Minibinder mutants against a Burkholderiaceae phosphopantetheine-binding protein

Target, a phosphopantetheine-binding protein from Burkholderiaceae (possibly a single domain of it): MKAAIRTILSEVARLDVPVESLDDQADLYAAGLSSLATVHVMLAMENTLGIEIPDRLLTRQLFRSISSLAAAAEQIKQEQEAA

Starting minibinder, 94 residues: SNLARLRRKAKLKRRKRKILRLAPEYADSAYDIVMILLEEAKKAYAVAPEEAVETARDYVEFLAELARRIKEAGPGDPEAVVKAVAEVKREFLN

Co-folded model of the target and the binder:
Amino acid sequence: MKAAIRTILSEVARLDVPVESLDDQADLYAAGLSSLATVHVMLAMENTLGIEIPDRLLTRQLFRSISSLAAAAEQIKQEQEAA
Amino acid sequence: SNLARLRRKAKLKRRKRKILRLAPEYADSAYDIVMILLEEAKKAYAVAPEEAVETARDYVEFLAELARRIKEAGPGDPEAVVKAVAEVKREFLN
Repeated sequence: MKAAIRTILSEVARLDVPVESLDDQADLYAAGLSSLATVHVMLAMENTLGIEIPDRLLTRQLFRSISSLAAAAEQIKQEQEAA
Repeated sequence: SNLARLRRKAKLKRRKRKILRLAPEYADSAYDIVMILLEEAKKAYAVAPEEAVETARDYVEFLAELARRIKEAGPGDPEAVVKAVAEVKREFLN
């Protein structure tokens, strides 16, 4: 999951630093993640990972780190498979 | 198939809700963000396959109306964005 998130970020997030230079817990907003980029990351996650992010998870905290994005994506994927 | 069409419509409705959820979070940038999404949606509509043309058009119309209402209500004002979102939600997500 984290590798897929890193690929998405490298393609759409337009961060101030290479995604490779960030650890999993690094604050993406501090790394240059803009408000527009959060929308692009959300759409790319849905299209690439085949998930639909529920409203309860769609907050600014979701986009804080690679770990937060990956954890949410994994949880959503498990919930969609159980449904 | 009819089931596939219904699933595309349901997916679009949930996407509209997510955009409306996020727009107030970005208040002073919301108009600019929606205009960029609208331009991207227009490009996608122009090349949409036949089975997706209806939902691609609906998405463009939704974004255009959201952008119009934010601009009309005051694009730099967080309360105006909340008002525009509430109006669009009532009219486009029932």

The modelled site on the target was mostly helical. Its nonpolar side chains included L36, V39, M42, L43 and F63 on helices and I53 and L58 in loops. Alongside these were the acidic E46, E52 and D55, the basic R60, and the polar Y29, S35, T38, H40, N47 and T59. All structures and binding effects here were computed, and would need experiments to confirm them. Each mutant was made from the current lead, meaning the best binder up to that point, and compared with it.

Mutant 1. The predicted outcome of K11H, in helix 1 of the binder, was no real change in engagement of the target. Neither the starting design nor the mutant could be placed reliably on the target, so there were no dependable contacts to compare. The starting design remained the current lead.

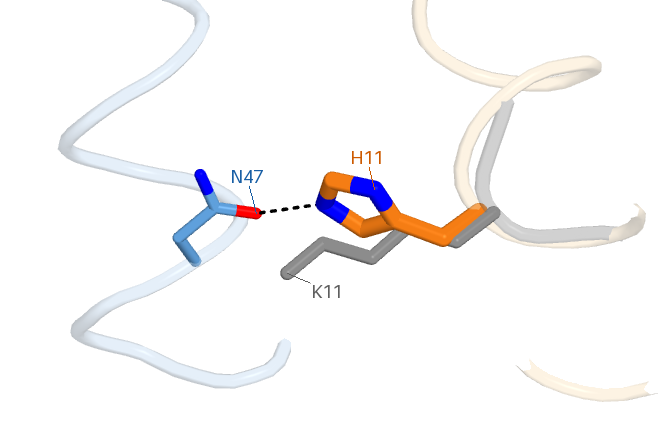
K11H near target N47, with the old binder laid onto the new pose, the old side chain in gray, the new one in orange and the target residue in blue. Only one of the repeated predictions is pictured each time, with dashes for its possible hydrogen bonds; the text counts only contacts that most of the models share.

Mutant 2. Change: Y26F/E40N, in the loop after helix 1 and in helix 2, respectively. Expected effect on the binder's hold on the target: neither tighter nor looser. Removing a ring hydroxyl and a negative charge left the binder without a well-defined position on the target, and the pair was not kept.

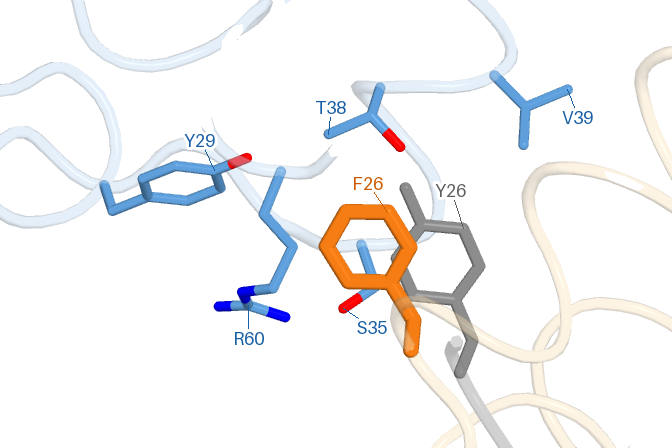
Y26F with target Y29, S35, T38, V39 and R60.

Mutant 3. In terms of modelled binding, K18Y in helix 1 left the binder about on par with the current lead. The tyrosine did find a definite place, hydrogen bonding to target T38 and lying against T38, V39, M42, L58 and F63. These contacts did not explain the lack of a gain, and the binder kept K18.

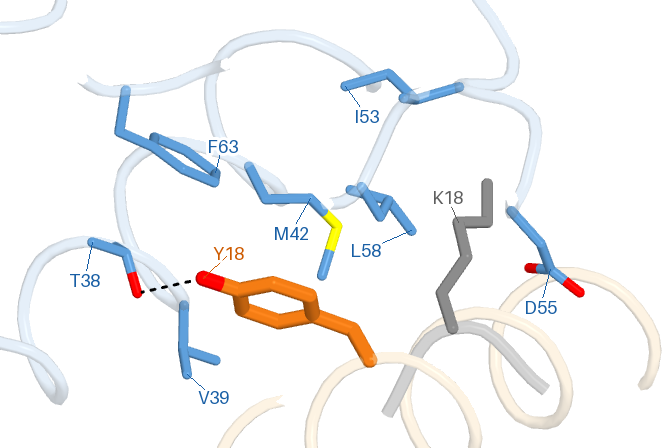
K18Y with target T38, V39, M42, I53, D55, L58 and F63.

Mutant 4. What I33M did to predicted binding was strengthen it greatly. Where the starting design had no settled placement, this mutant docked with M33, in helix 2, against target S35 and L36. Isoleucine branches close to the backbone, whereas methionine is longer, unbranched and flexible, which may have let it fit this surface while staying nonpolar. The mutant became the current lead.

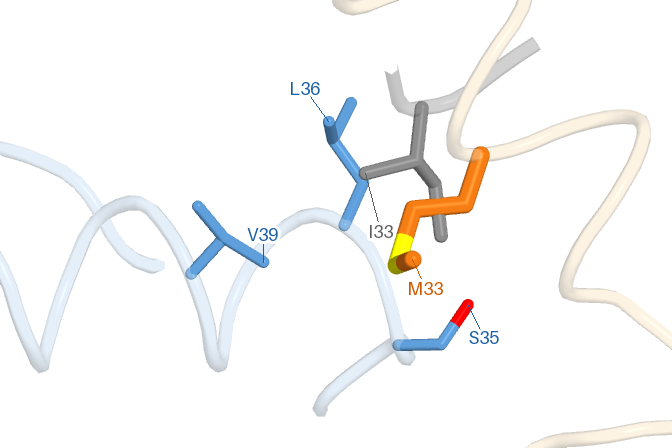
I33M with target S35, L36 and V39.

Mutant 5. The computed outcome of K18H/M33T for engagement of the target was a loss. Binder K18 had rested on target M42, E46 and L58 and formed a salt bridge with E46. Histidine stayed against M42 and L58 but traded the bridge for hydrogen bonds to E46, D55 and the I53 backbone. Binder T33 hydrogen bonded to target S35 and still touched L36. Elsewhere, binder K11 gained a hydrogen bond to target N47 and binder R14 a salt bridge to target E46, while binder R21 lost its bond to the target L58 backbone. The new polar contacts apparently did not make up for what was removed, though either mutation could have been responsible. Neither was kept.

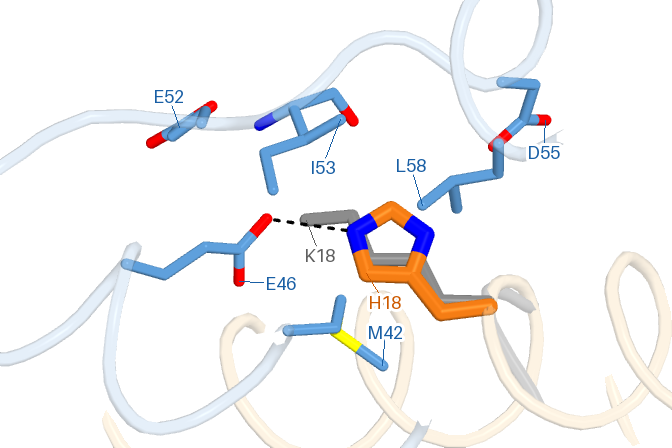
K18H with target M42, E46, E52, I53, D55 and L58.

Mutant 6. Change: I36G, in helix 2. Predicted effect on the binder's hold: tighter. The isoleucine had leaned on target L36, which glycine only grazed. Binder L22 gained contact with target M42, while binder R14 came away from target E52 and binder E25 lost its packing and hydrogen bond with target R60. Glycine usually destabilizes a helix, so the gain suggested that a bulky side chain here had crowded the target leucine and hindered the fit elsewhere. I36G joined I33M in the current lead.

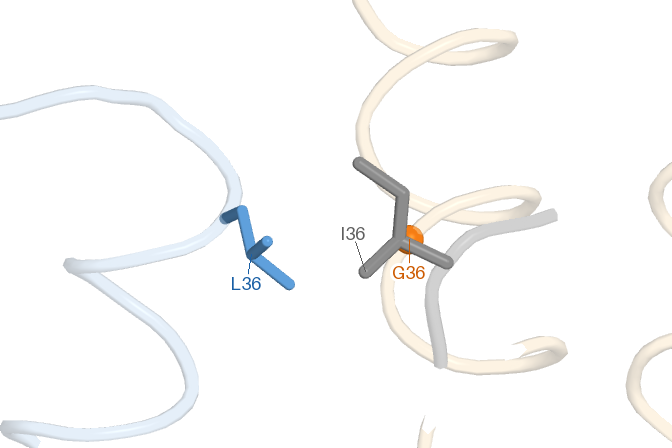
I36G with target L36.

Mutant 7. M33Q made the binder far inferior to the current lead in modelled binding. The methionine by now lay across target S35, L36 and V39. Glutamine touched S35 and hydrogen bonded to its backbone, but gave up both L36 and V39. Since the two side chains are similar in length, this single mutation pointed to a need for nonpolar character as well as reach. M33 stayed.

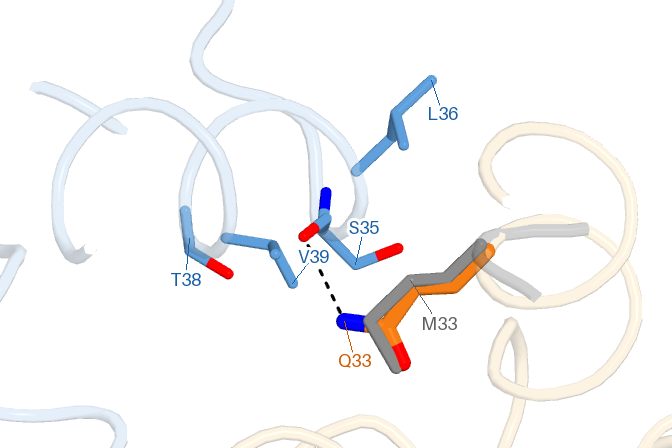
M33Q with target S35, L36, T38 and V39.

Mutant 8. What R21T/Y26F did to computed binding was strengthen it. In helix 1, threonine kept the arginine's packing against target D55 and L58 without its hydrogen bonds to their backbones. In the loop, phenylalanine lost the tyrosine's hydrogen bond to target Y29 but still nestled among Y29, S35, T38 and R60. Binder K18 added a salt bridge to target E52, and binder L22 reached target F63. The lost hydrogen bonds thus seemed dispensable, although the gain could not be assigned to either mutation alone. Both were carried into the current lead.

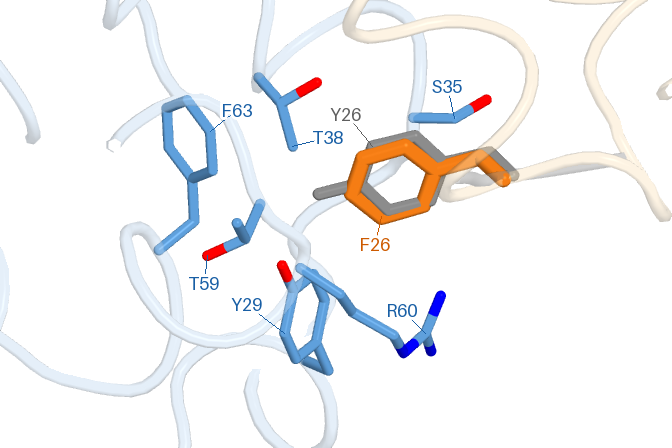
Y26F with target Y29, S35, T38, T59, R60 and F63.

Mutant 9. The outcome of T21I/D28E for predicted engagement was essentially no change. Isoleucine met target D55 and L58 just as threonine had, and binder position 28, in the loop, made no lasting contact with the target as either aspartate or glutamate. Neither mutation was adopted.

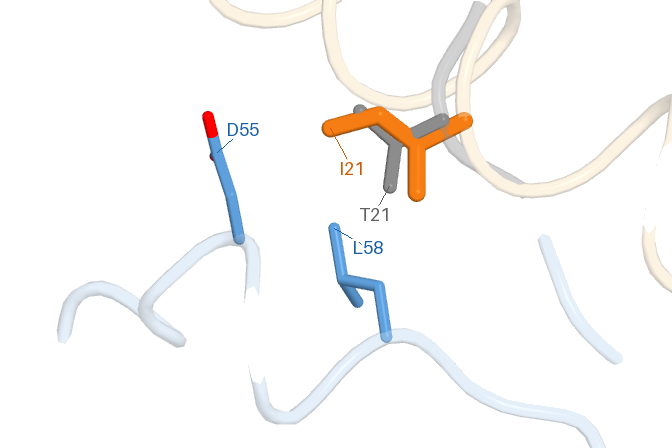
T21I with target D55 and L58.

Mutant 10. Change: L22V/M33Y. Modelled effect on the binder's hold: much looser. The mutant could no longer be placed with confidence. In the current lead, binder L22 in helix 1 had covered target T38, V39, L58 and F63, and binder M33 had covered target S35, L36 and V39. Valine may have been too short, or the rigid tyrosine ring too large, but the two effects were not separated. The pair was dropped.

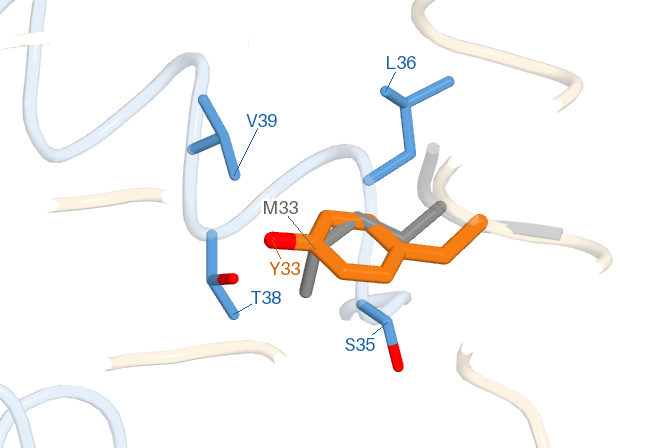
M33Y with target S35, L36, T38 and V39.

Mutant 11. In terms of expected binding, L37M in helix 2 made the binder inferior to the current lead. Both side chains sat against target L36 and V39, so the contacts did not account for the difference. Leucine may simply have fitted better, with less flexibility to lose on binding, and it was retained.

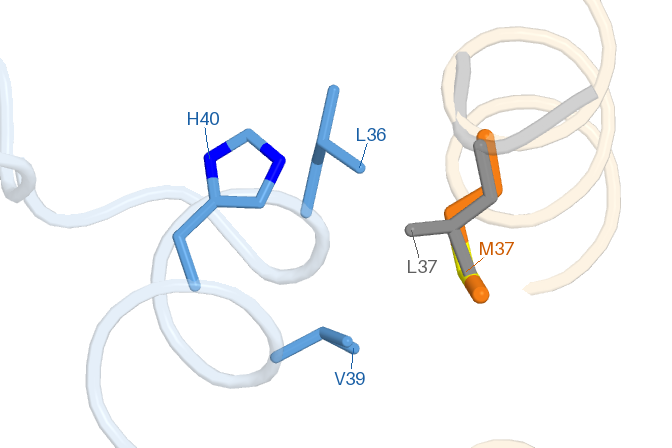
L37M with target L36, V39 and H40.

Mutant 12. What I19M, in helix 1, did to predicted binding was weaken it. Isoleucine had only brushed target V39, and methionine made fuller contact. However, binder L22 lost its own contact with V39, and binder M33 lost target L36. The longer side chain probably gained its place at the expense of more useful packing nearby, and the current lead kept I19.

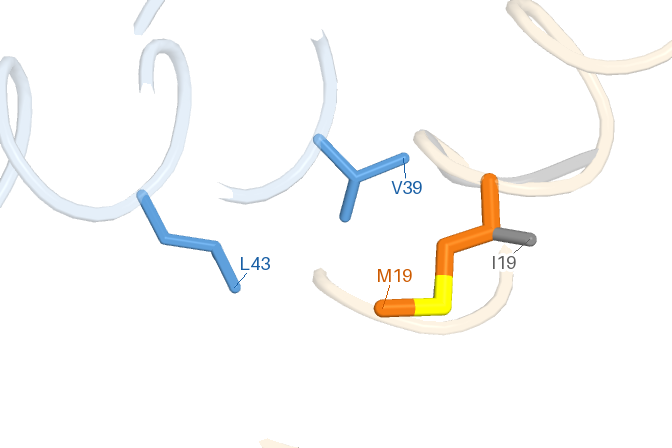
I19M with target V39 and L43.

Mutant 13. The computed outcome of T21I on its own was no appreciable change in engagement. Both residues again lay against target D55 and L58. Threonine and isoleucine share a branch next to the backbone, and their equivalence suggested that the threonine hydroxyl mattered little here. T21 was left in place.

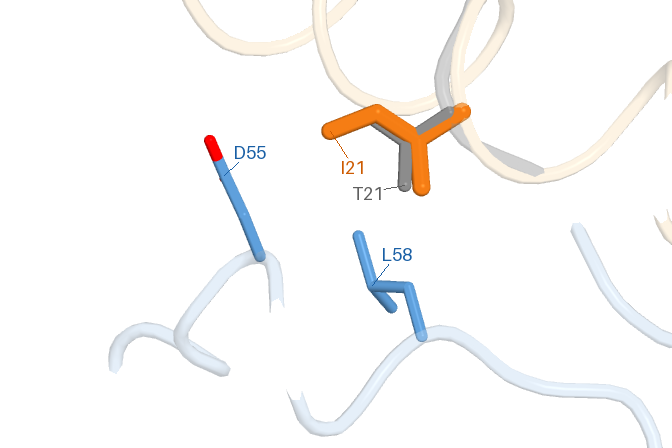
T21I with target D55 and L58.

Mutant 14. Change: K18R. Predicted effect on the binder's hold: looser. Lysine had stretched along target M42, E46 and L58 and formed salt bridges with E46 and E52. Arginine kept those bridges, added another to D55 and hydrogen bonded to the I53 backbone, while binder R14 gained packing against target E52. Yet the arginine did not pack against E46, and binder M33 lost target L36. With the charge unchanged, the likely cost was the larger group shifting the fit. K18 was retained.

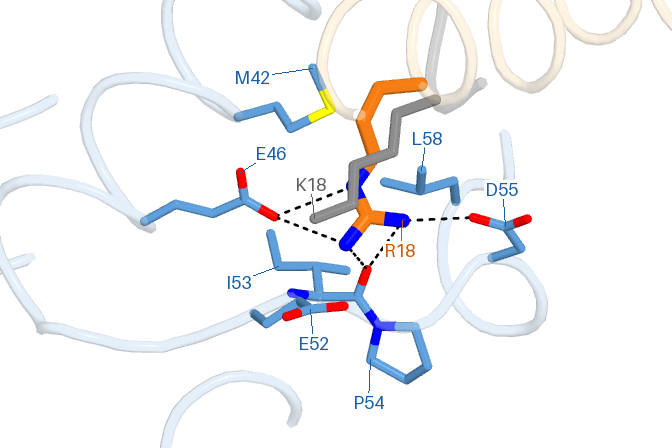
K18R with target M42, E46, E52, I53, P54, D55 and L58.

Mutant 15. F26T/G36I left the binder far inferior to the current lead in computed binding. Threonine touched and hydrogen bonded to target S35, but the ring's contacts with Y29, T38 and R60 were gone. The restored isoleucine pressed on target L36 again, undoing the favorable mutation of mutant 6. Both mutations plausibly contributed, in unknown proportions, and neither was kept.

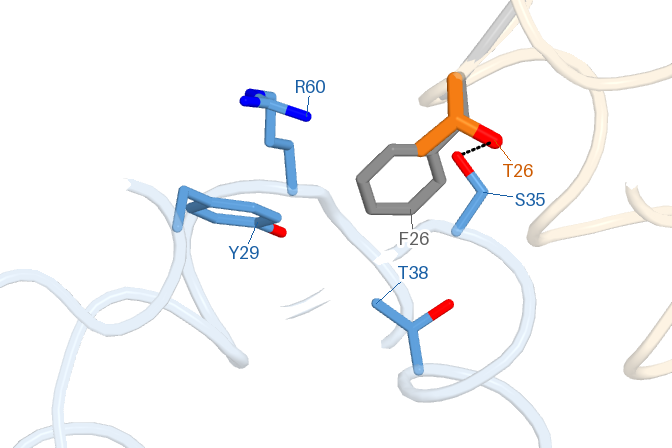
F26T with target Y29, S35, T38 and R60.

Mutant 16. What K18N/T21R did to modelled binding was weaken it. Asparagine still touched target M42 and L58 but offered only a hydrogen bond to E46 in place of the lysine's salt bridges. Binder R21 regained its hydrogen bonds to the backbones of target D55 and L58. Binder R14 picked up contacts with target E46, E52 and I53, whereas binder R17 lost its salt bridge to target E52 and binder M33 lost target L36. Removing the charge at position 18 may have hurt, but the return of arginine at 21 could also have played a part. The current lead was unchanged.

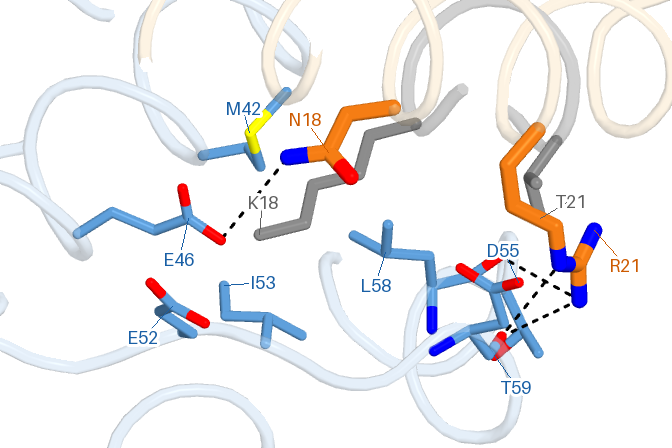
K18N/T21R with target M42, E46, E52, I53, D55, L58 and T59.

The best design overall was mutant 8, which carried R21T/Y26F/I33M/I36G relative to the start. It had a confidently modelled interface and was predicted to bind far better than the starting design.

Final sequence: SNLARLRRKAKLKRRKRKILTLAPEFADSAYDMVMGLLEEAKKAYAVAPEEAVETARDYVEFLAELARRIKEAGPGDPEAVVKAVAEVKREFLN

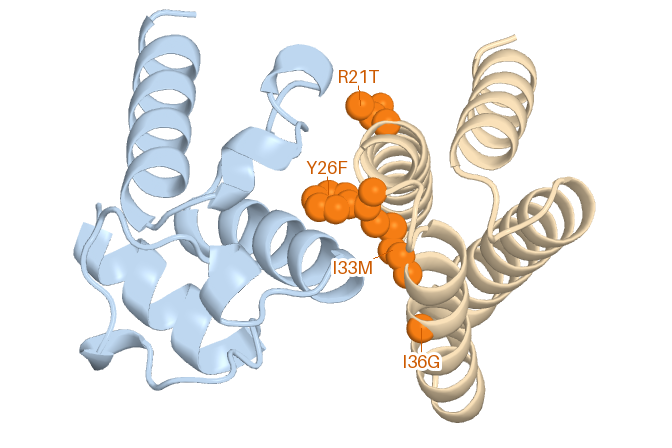
The whole final complex, with the target in pale blue, the binder in pale orange and the side chains that differ from the start as orange spheres.

The predictions favored a binder with a closely fitted nonpolar center. Binder M33 and L37 covered target L36 and V39, binder L22 lay on target T38, V39, L58 and F63, and the ring of binder F26 sat among target Y29, S35, T38 and R60. Single mutations supported a flexible, nonpolar methionine at binder position 33, leucine over methionine at 37, and glycine over isoleucine at 36. The case for leucine at 22 and an aromatic ring at 26 rested on contacts and paired mutations, so it was less certain.

Toward the target's acidic E46, E52 and D55, the favored design presented R14, R17 and K18, with lysine preferred to arginine at 18. Binder position 21 accepted threonine or isoleucine. Binder R15, E25, S29 and E40 completed the interface at target L43, T59 and R60, S35, and H40, respectively, though none was mutated alone.

The predictions argued against a polar or branched residue at binder position 33, bulk at 36, and longer side chains at 18 or 19. Extra hydrogen bonds or salt bridges were no guarantee of a gain, and several mutants with weaker predicted binding shared the loss of contact between binder position 33 and target L36.